Mutating a minibinder against an anti-anti-sigma factor

The target is an anti-anti-sigma factor from the Bacteroidota/Chlorobiota group.

Target sequence: MEFKTENIELNGQTFTSVILDDESPGLSKLSELKQIILEKLETGQKFIAIDLGSVSNMNSSGLGILISCLKSVKEFQGEFVLLNPCDKLRHIFQITKLDSVFNII

Starting binder: SEEDEEDAEEFLRLLRILLKYVAKAFKEYGEGEDEEIVRLIREAYAAIDNGDVEKAEKALDRLLEILEKAVEKLNQ

Predicted starting complex, target first:
């Protein structure tokens, strides 16, 4: 399954936003997301966002993949942003202290 | 296959990182010495060490549920 992408402006910088259009993404979908991000990094797109606006649930596997995406983007000396998480997901980031690790908008 | 082994090893490493954050959060909320939480954290680490992705994920998901409830009680 392909991911929709779009260019967005964040603080004067163009980010490539990958839209995770799945309410409760499984490990397979999230592994494909990780692969897409790696491909974009390898082609020189270092300003990466994931749009979480459609996501209502994410388990520990999903959180692990997001950490993996952050680490990959940092290894390419880029910037990684999570967009539009719902209140429940924002709460999970907060209680796990991942809100101090991720740049969330 | 080799791809499956690499994926599982990478995923276990990431689950270990997440588990460290979760364990630290329990300590910060004053729940780090609760016997059930200590047991679940130990089970998660053991599952990761044994390469059992499903068991590690299940234990972490349970810990996340408990953490969420603990924080909700503090905010009431």
């Amino acid at each position: 399954m392909e991911f929709k992408t779009e260019n967005i402006e964040l603080n004067g910088q163009t980010f490539t936003s990958v839209i995770l259009d799945d309410e409760s993404p499984g490990l397979s979908k999230l592994s494909e997301l990780k692969q897409i991000i790696l491909e974009k990094l390898e082609t020189g797109q270092k300003f990466i966002a994931i749009d979480l606006g459609s996501v209502s649930n994410m388990n520990s596997s999903g959180l692990g993949i997001l950490i993996s995406c952050l680490k990959s983007v940092k290894e390419f000396q880029g910037e990684f942003v999570l967009l539009n998480p719902c209140d429940k997901l924002r709460h999970i980031f907060q209680i796990t202290k991942l809100d101090s690790v991720f740049n969330i908008i | 296959s080799e791809e499956d082994e690499e994926d599982a090893e990478e995923f276990l490493r990431l689950l270990r990182i997440l588990l460290k954050y979760v364990a630290k959060a329990f300590k910060e909320y004053g729940e780090g010495e609760d016997e059930e939480i200590v047991r679940l954290i130990r089970e998660a680490y053991a599952a990761i060490d044994n390469g059992d992705v499903e068991k590690a994920e299940k234990a972490l998901d349970r810990l996340l549920e408990i953490l969420e409830k603990a924080v909700e009680k503090l905010n009431q």

All structures and effects described here were computed from models of the interface, not measured.

The first variant, A25V/E57S, was predicted to impair binding and gave no reliable complex. The binder's Ala25, in helix 1, had only grazed target Ile95 and Thr96, while its Glu57, in helix 3, had hydrogen bonded to target Asn59, Ser60 and Ser61. Valine may have been too bulky or serine too short. The starting design remained the running best.

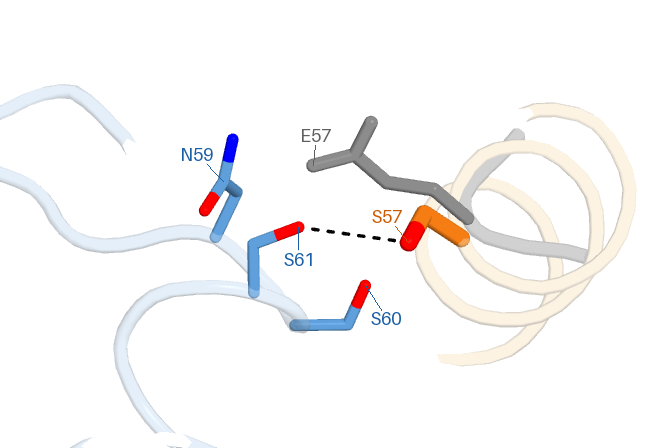
E57S beside target Asn59, Ser60 and Ser61, with the old side chain in gray, the new one in orange and the target's residues in blue. In every panel, a dashed line is a polar contact in that particular model; only those that persist from model to model count as bonds in the text.

With D61N, predicted affinity decreased. The binder's Asp61, in helix 3, had hydrogen bonded to both the side chain and backbone of target Ser60. Asparagine is similar in size but neutral, and its placement was uncertain, suggesting that the carboxylate mattered. The mutation was dropped.

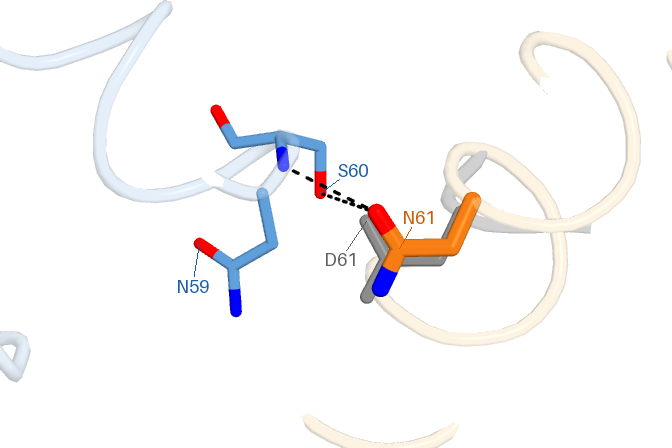
D61N with target Asn59 and Ser60.

Y21N was expected to reduce affinity. The binder's Tyr21, in helix 1, had rested on target Leu98 and Val101. A small polar side chain probably could not cover that hydrophobic patch, and no convincing binding mode emerged. Tyrosine stayed.

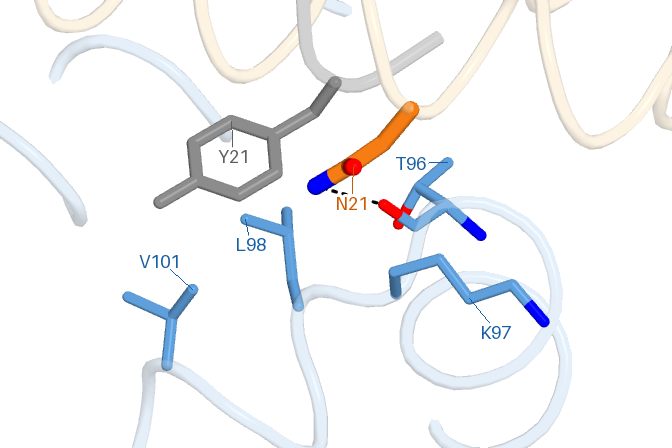
Y21N with target Thr96, Lys97, Leu98 and Val101.

For L64D/E72R, both in helix 3, predicted affinity was lower. The binder's Leu64 had packed against target Ser60, while its Glu72 only brushed target His91. Putting a charge in place of an interface leucine seemed the likelier problem, but the complex was too uncertain to tell, and neither mutation was kept.

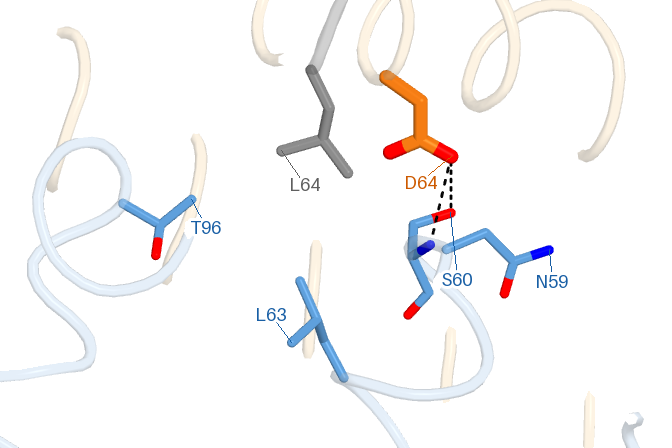
L64D with target Asn59, Ser60, Leu63 and Thr96.

K20E left predicted affinity essentially unchanged. Neither lysine nor glutamate at this helix 1 position made a lasting contact with the target, which probably explained why reversing the charge mattered so little. The starting design was retained.

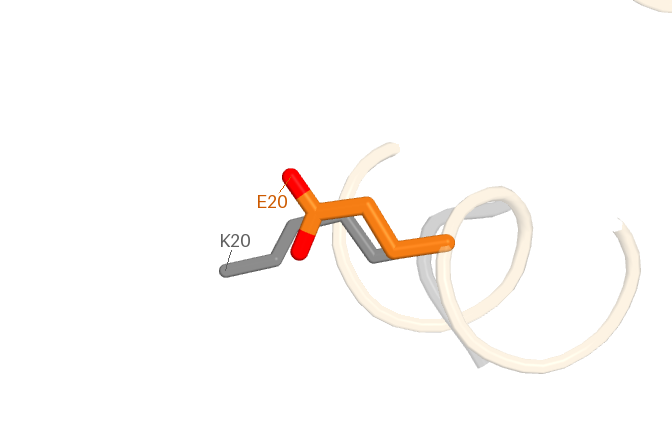
K20E, with no target residue near enough to be drawn.

F11M/L18F/E28N, all in helix 1, was predicted to improve binding. The binder's Met11 kept the old phenylalanine's contacts with target Ser61 and Ile65 but lost Leu27. Its Phe18 extended beyond target Ser60 and Leu63 to Ile67 and Leu98, while its Asn28 gave up the salt bridge to target Lys97. Binder Leu64 and Glu68 also loosened from target Ser60 and His91, respectively. No single mutation could be credited, and all three entered the running best.

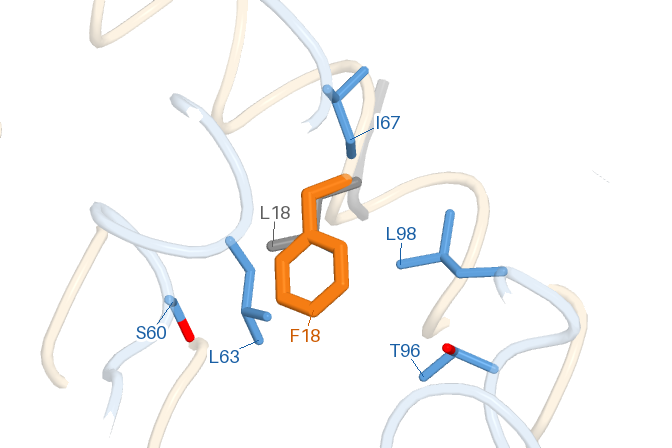
L18F with target Ser60, Leu63, Ile67, Thr96 and Leu98.

Predicted affinity fell sharply with L15M. In helix 1, the binder's Leu15 had lain against target Ser60, whereas methionine lay against Ser61. Branched leucine may have fitted better than a flexible chain, though so small a shift hardly explained the size of the loss. Leucine was kept.

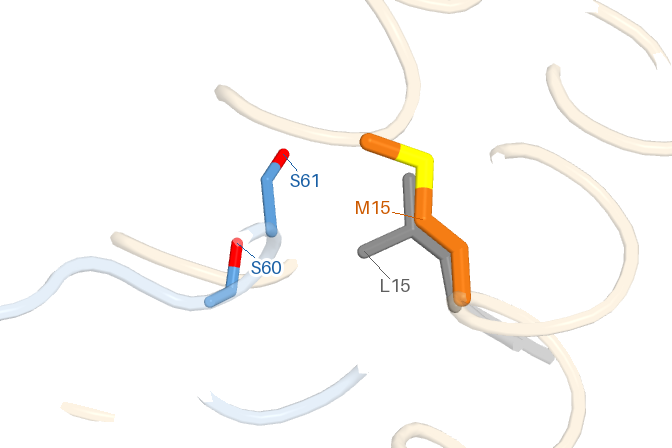
L15M with target Ser60 and Ser61.

Y21M/D61V/L64V was expected to hurt badly, and the binder could not be placed with confidence. It removed the ring over target Leu98 and Val101, took away Asp61's hydrogen bonds to target Ser60, and shortened a leucine lightly touching target Ser60, Leu63, Ile92 and Thr96. Any of these could have contributed, and none was carried forward.

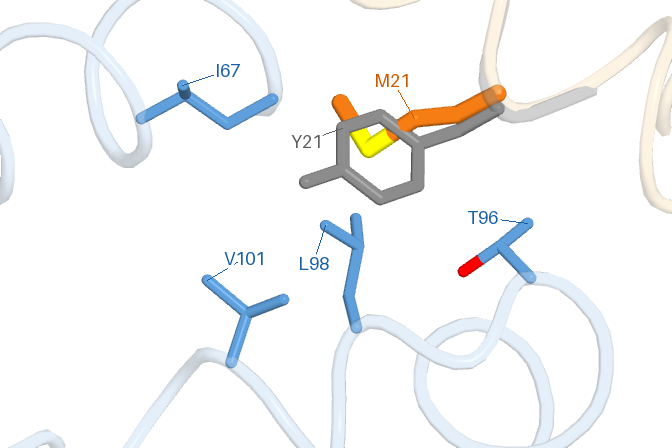
Y21M, laid onto the earlier design's pose, with target Ile67, Thr96, Leu98 and Val101.

F18Y was predicted to impair binding severely. The binder's Phe18 had sat among target Ser60, Leu63, Ile67 and Leu98, a mostly nonpolar site. The added hydroxyl may have been crowded or buried without a partner, although there was no trustworthy complex to check. The running best did not change.

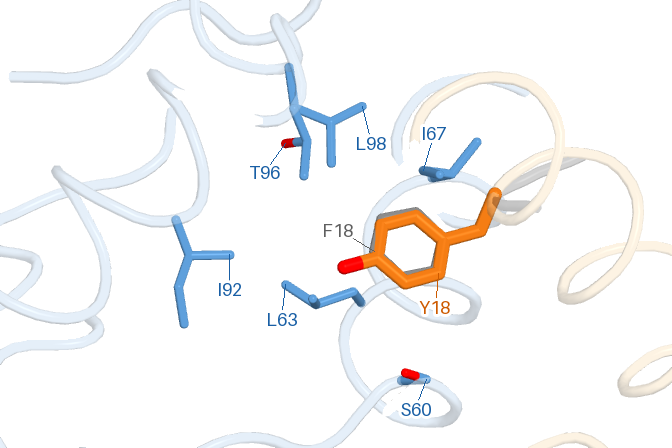
F18Y with target Ser60, Leu63, Ile67, Ile92, Thr96 and Leu98.

With L14A, predicted affinity increased. The binder's Leu14, in helix 1, had contacted target Gly64 and Ser68, while alanine touched just Gly64. Glycine leaves a flat spot on a helix, so a small residue opposite it plausibly let the two helices settle together. This became the running best.

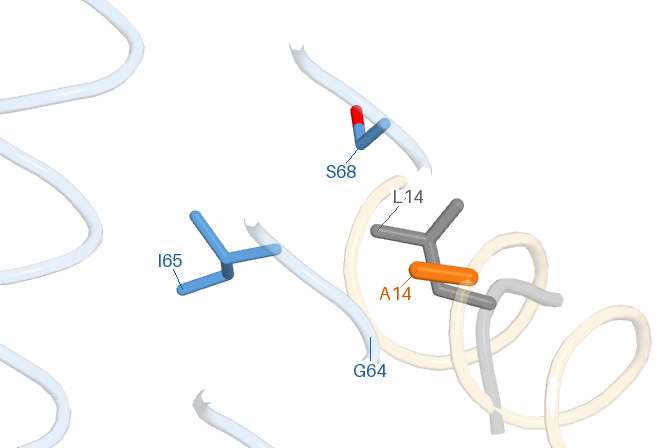
L14A with target Gly64, Ile65 and Ser68.

Predicted affinity was much lower for Y21E/Y29W/V71L, which had no dependable binding mode. The binder's Tyr21 had covered target Leu98 and Val101, its Tyr29 in helix 1 had skimmed target Ile95, and its Val71 in helix 3 had packed on that same isoleucine. Charge on the hydrophobic patch or crowding around Ile95 could have been responsible. The variant was discarded.

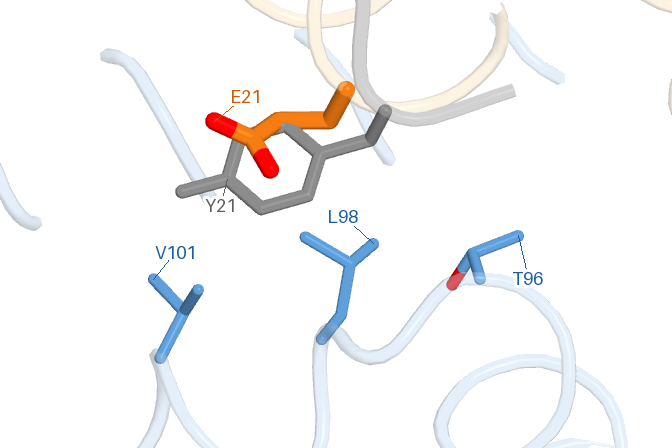
Y21E with target Thr96, Leu98 and Val101.

A25S made no real difference to predicted affinity. Where the binder's alanine had been in faint contact with target Ile95 and Thr96, serine hydrogen bonded to the Ile95 backbone. That bond perhaps only repaid the cost of pulling the hydroxyl out of water. Alanine stayed.

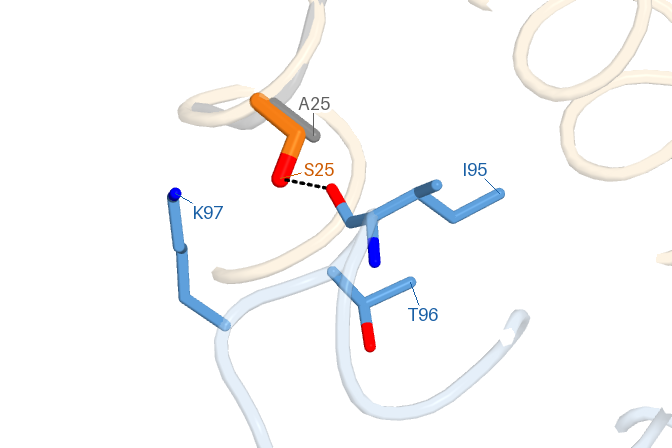
A25S with target Ile95, Thr96 and Lys97.

Y21F/E57L was expected to enhance affinity. The binder's Phe21 kept target Leu98 and Val101 and added Lys97. Its Leu57 packed against target Ser60 and Ser61, replacing glutamate's hydrogen bonds and packing with Asn59 and Ser61, and its Ala14 picked up target Ser68. Less polar side chains may have been easier to bury, though their separate effects were unknown. Both joined the running best.

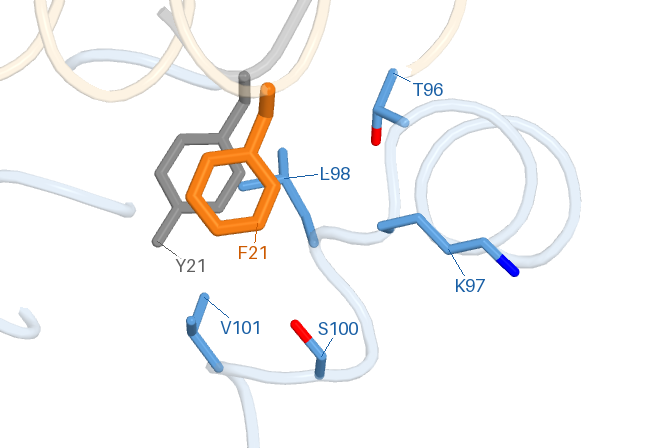
Y21F with target Thr96, Lys97, Leu98, Ser100 and Val101.

L57M lowered predicted affinity. The binder's methionine still lay on target Ser61 and made a backbone hydrogen bond to Ser60, but it lost leucine's packing on Ser60. Binder Asp61 also lost a backbone hydrogen bond to that serine. Leucine's shape apparently suited the spot better, and it was retained.

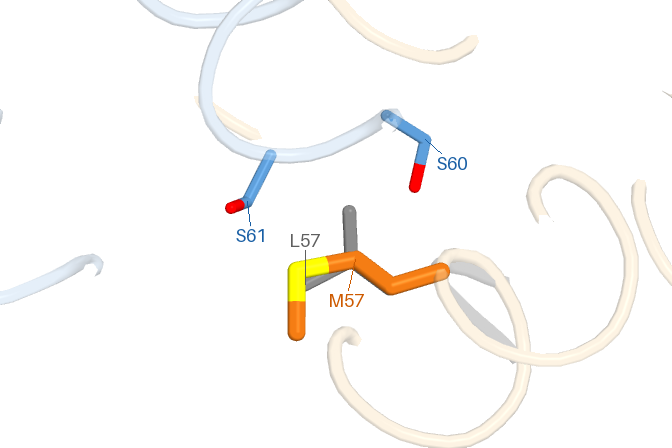
L57M with target Ser60 and Ser61.

A25E/L57F was predicted to weaken binding greatly, leaving the complex poorly defined. It put a charge where the binder's Ala25 had approached target Ile95 and Thr96, and a rigid ring where its Leu57 had met target Ser60 and Ser61. Either might have been too large, and both were dropped.

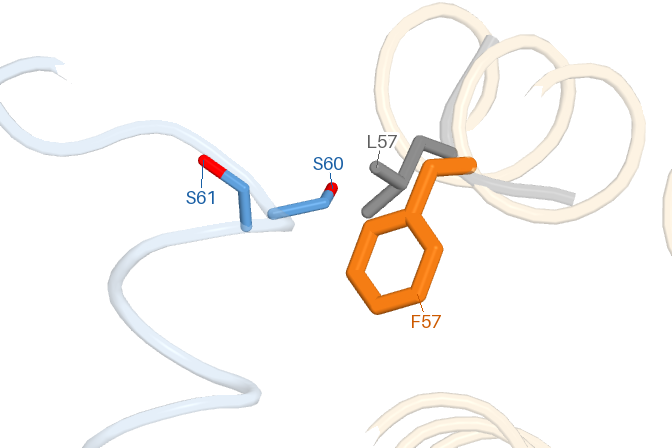
L57F, laid onto the earlier design's pose, with target Ser60 and Ser61.

For F18L, predicted affinity was higher. The binder's restored leucine kept target Ser60, Leu63 and Ile67 while giving up Thr96 and Leu98. Binder Leu64 packed on target Ser60 again, and binder Leu57 gained a backbone hydrogen bond to that serine as Asp61 lost one. The smaller residue may have let helix 3 seat better, so the earlier gain that included L18F could have come from its companion mutations. Leucine was carried forward.

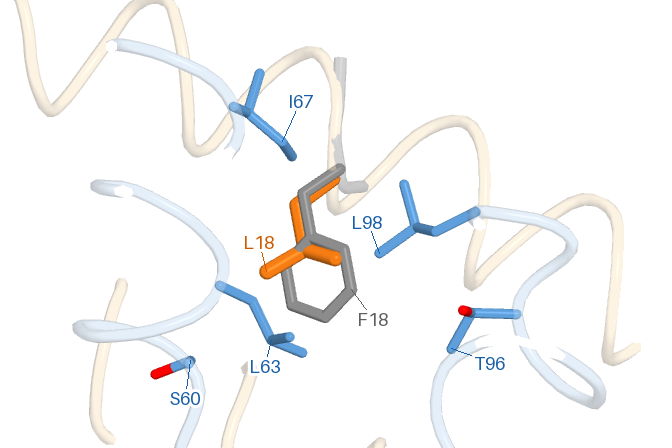
F18L with target Ser60, Leu63, Ile67, Thr96 and Leu98.

That variant was the overall best, differing from the start by F11M/L14A/Y21F/E28N/E57L. Its interface was modelled with confidence, and its predicted affinity was far higher than the starting design's.

Final binder: SEEDEEDAEEMLRALRILLKFVAKAFKNYGEGEDEEIVRLIREAYAAIDNGDVEKALKALDRLLEILEKAVEKLNQ

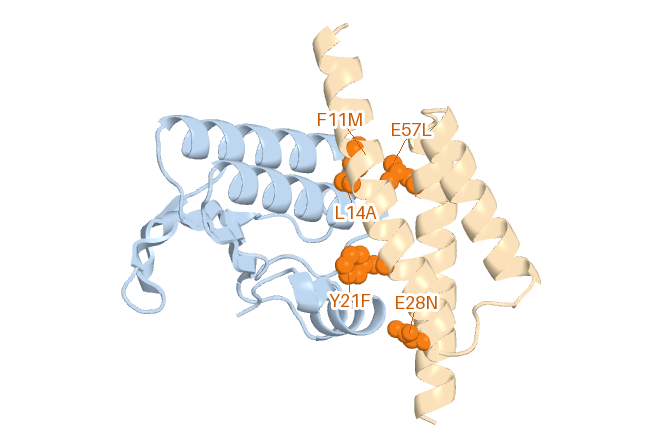
The final complex, with the target in pale blue, the binder in pale orange and the side chains that differ from the start as orange spheres.

Overall, the predictions favored a close, mostly nonpolar fit along the target helix running from Ser60 to Lys71. On the binder, that meant small Ala14 opposite target Gly64, Leu18 against target Leu63 and Ile67, and Met11 and Ile17 alongside. Around target Ser60, they favored the binder's Asp61 for hydrogen bonding, with leucines at 15, 57 and 64. The target's Leu98 and Val101 were best served by an aromatic ring at binder position 21. Binder Leu67 and Val71 covered target Ile95, and binder Glu10 paired with target Lys34, though none of these was tested alone.

The single mutations argued against leucine at binder position 14, aromatic rings at 18, methionine at 15 or 57, and asparagine at 21 or 61. Combined mutations cast less certain doubt on charge at 21, 25 or 64 and on anything larger than serine at 25. Extra contacts did not reliably raise predicted affinity, and in the models this target preferred side chains that fitted without crowding.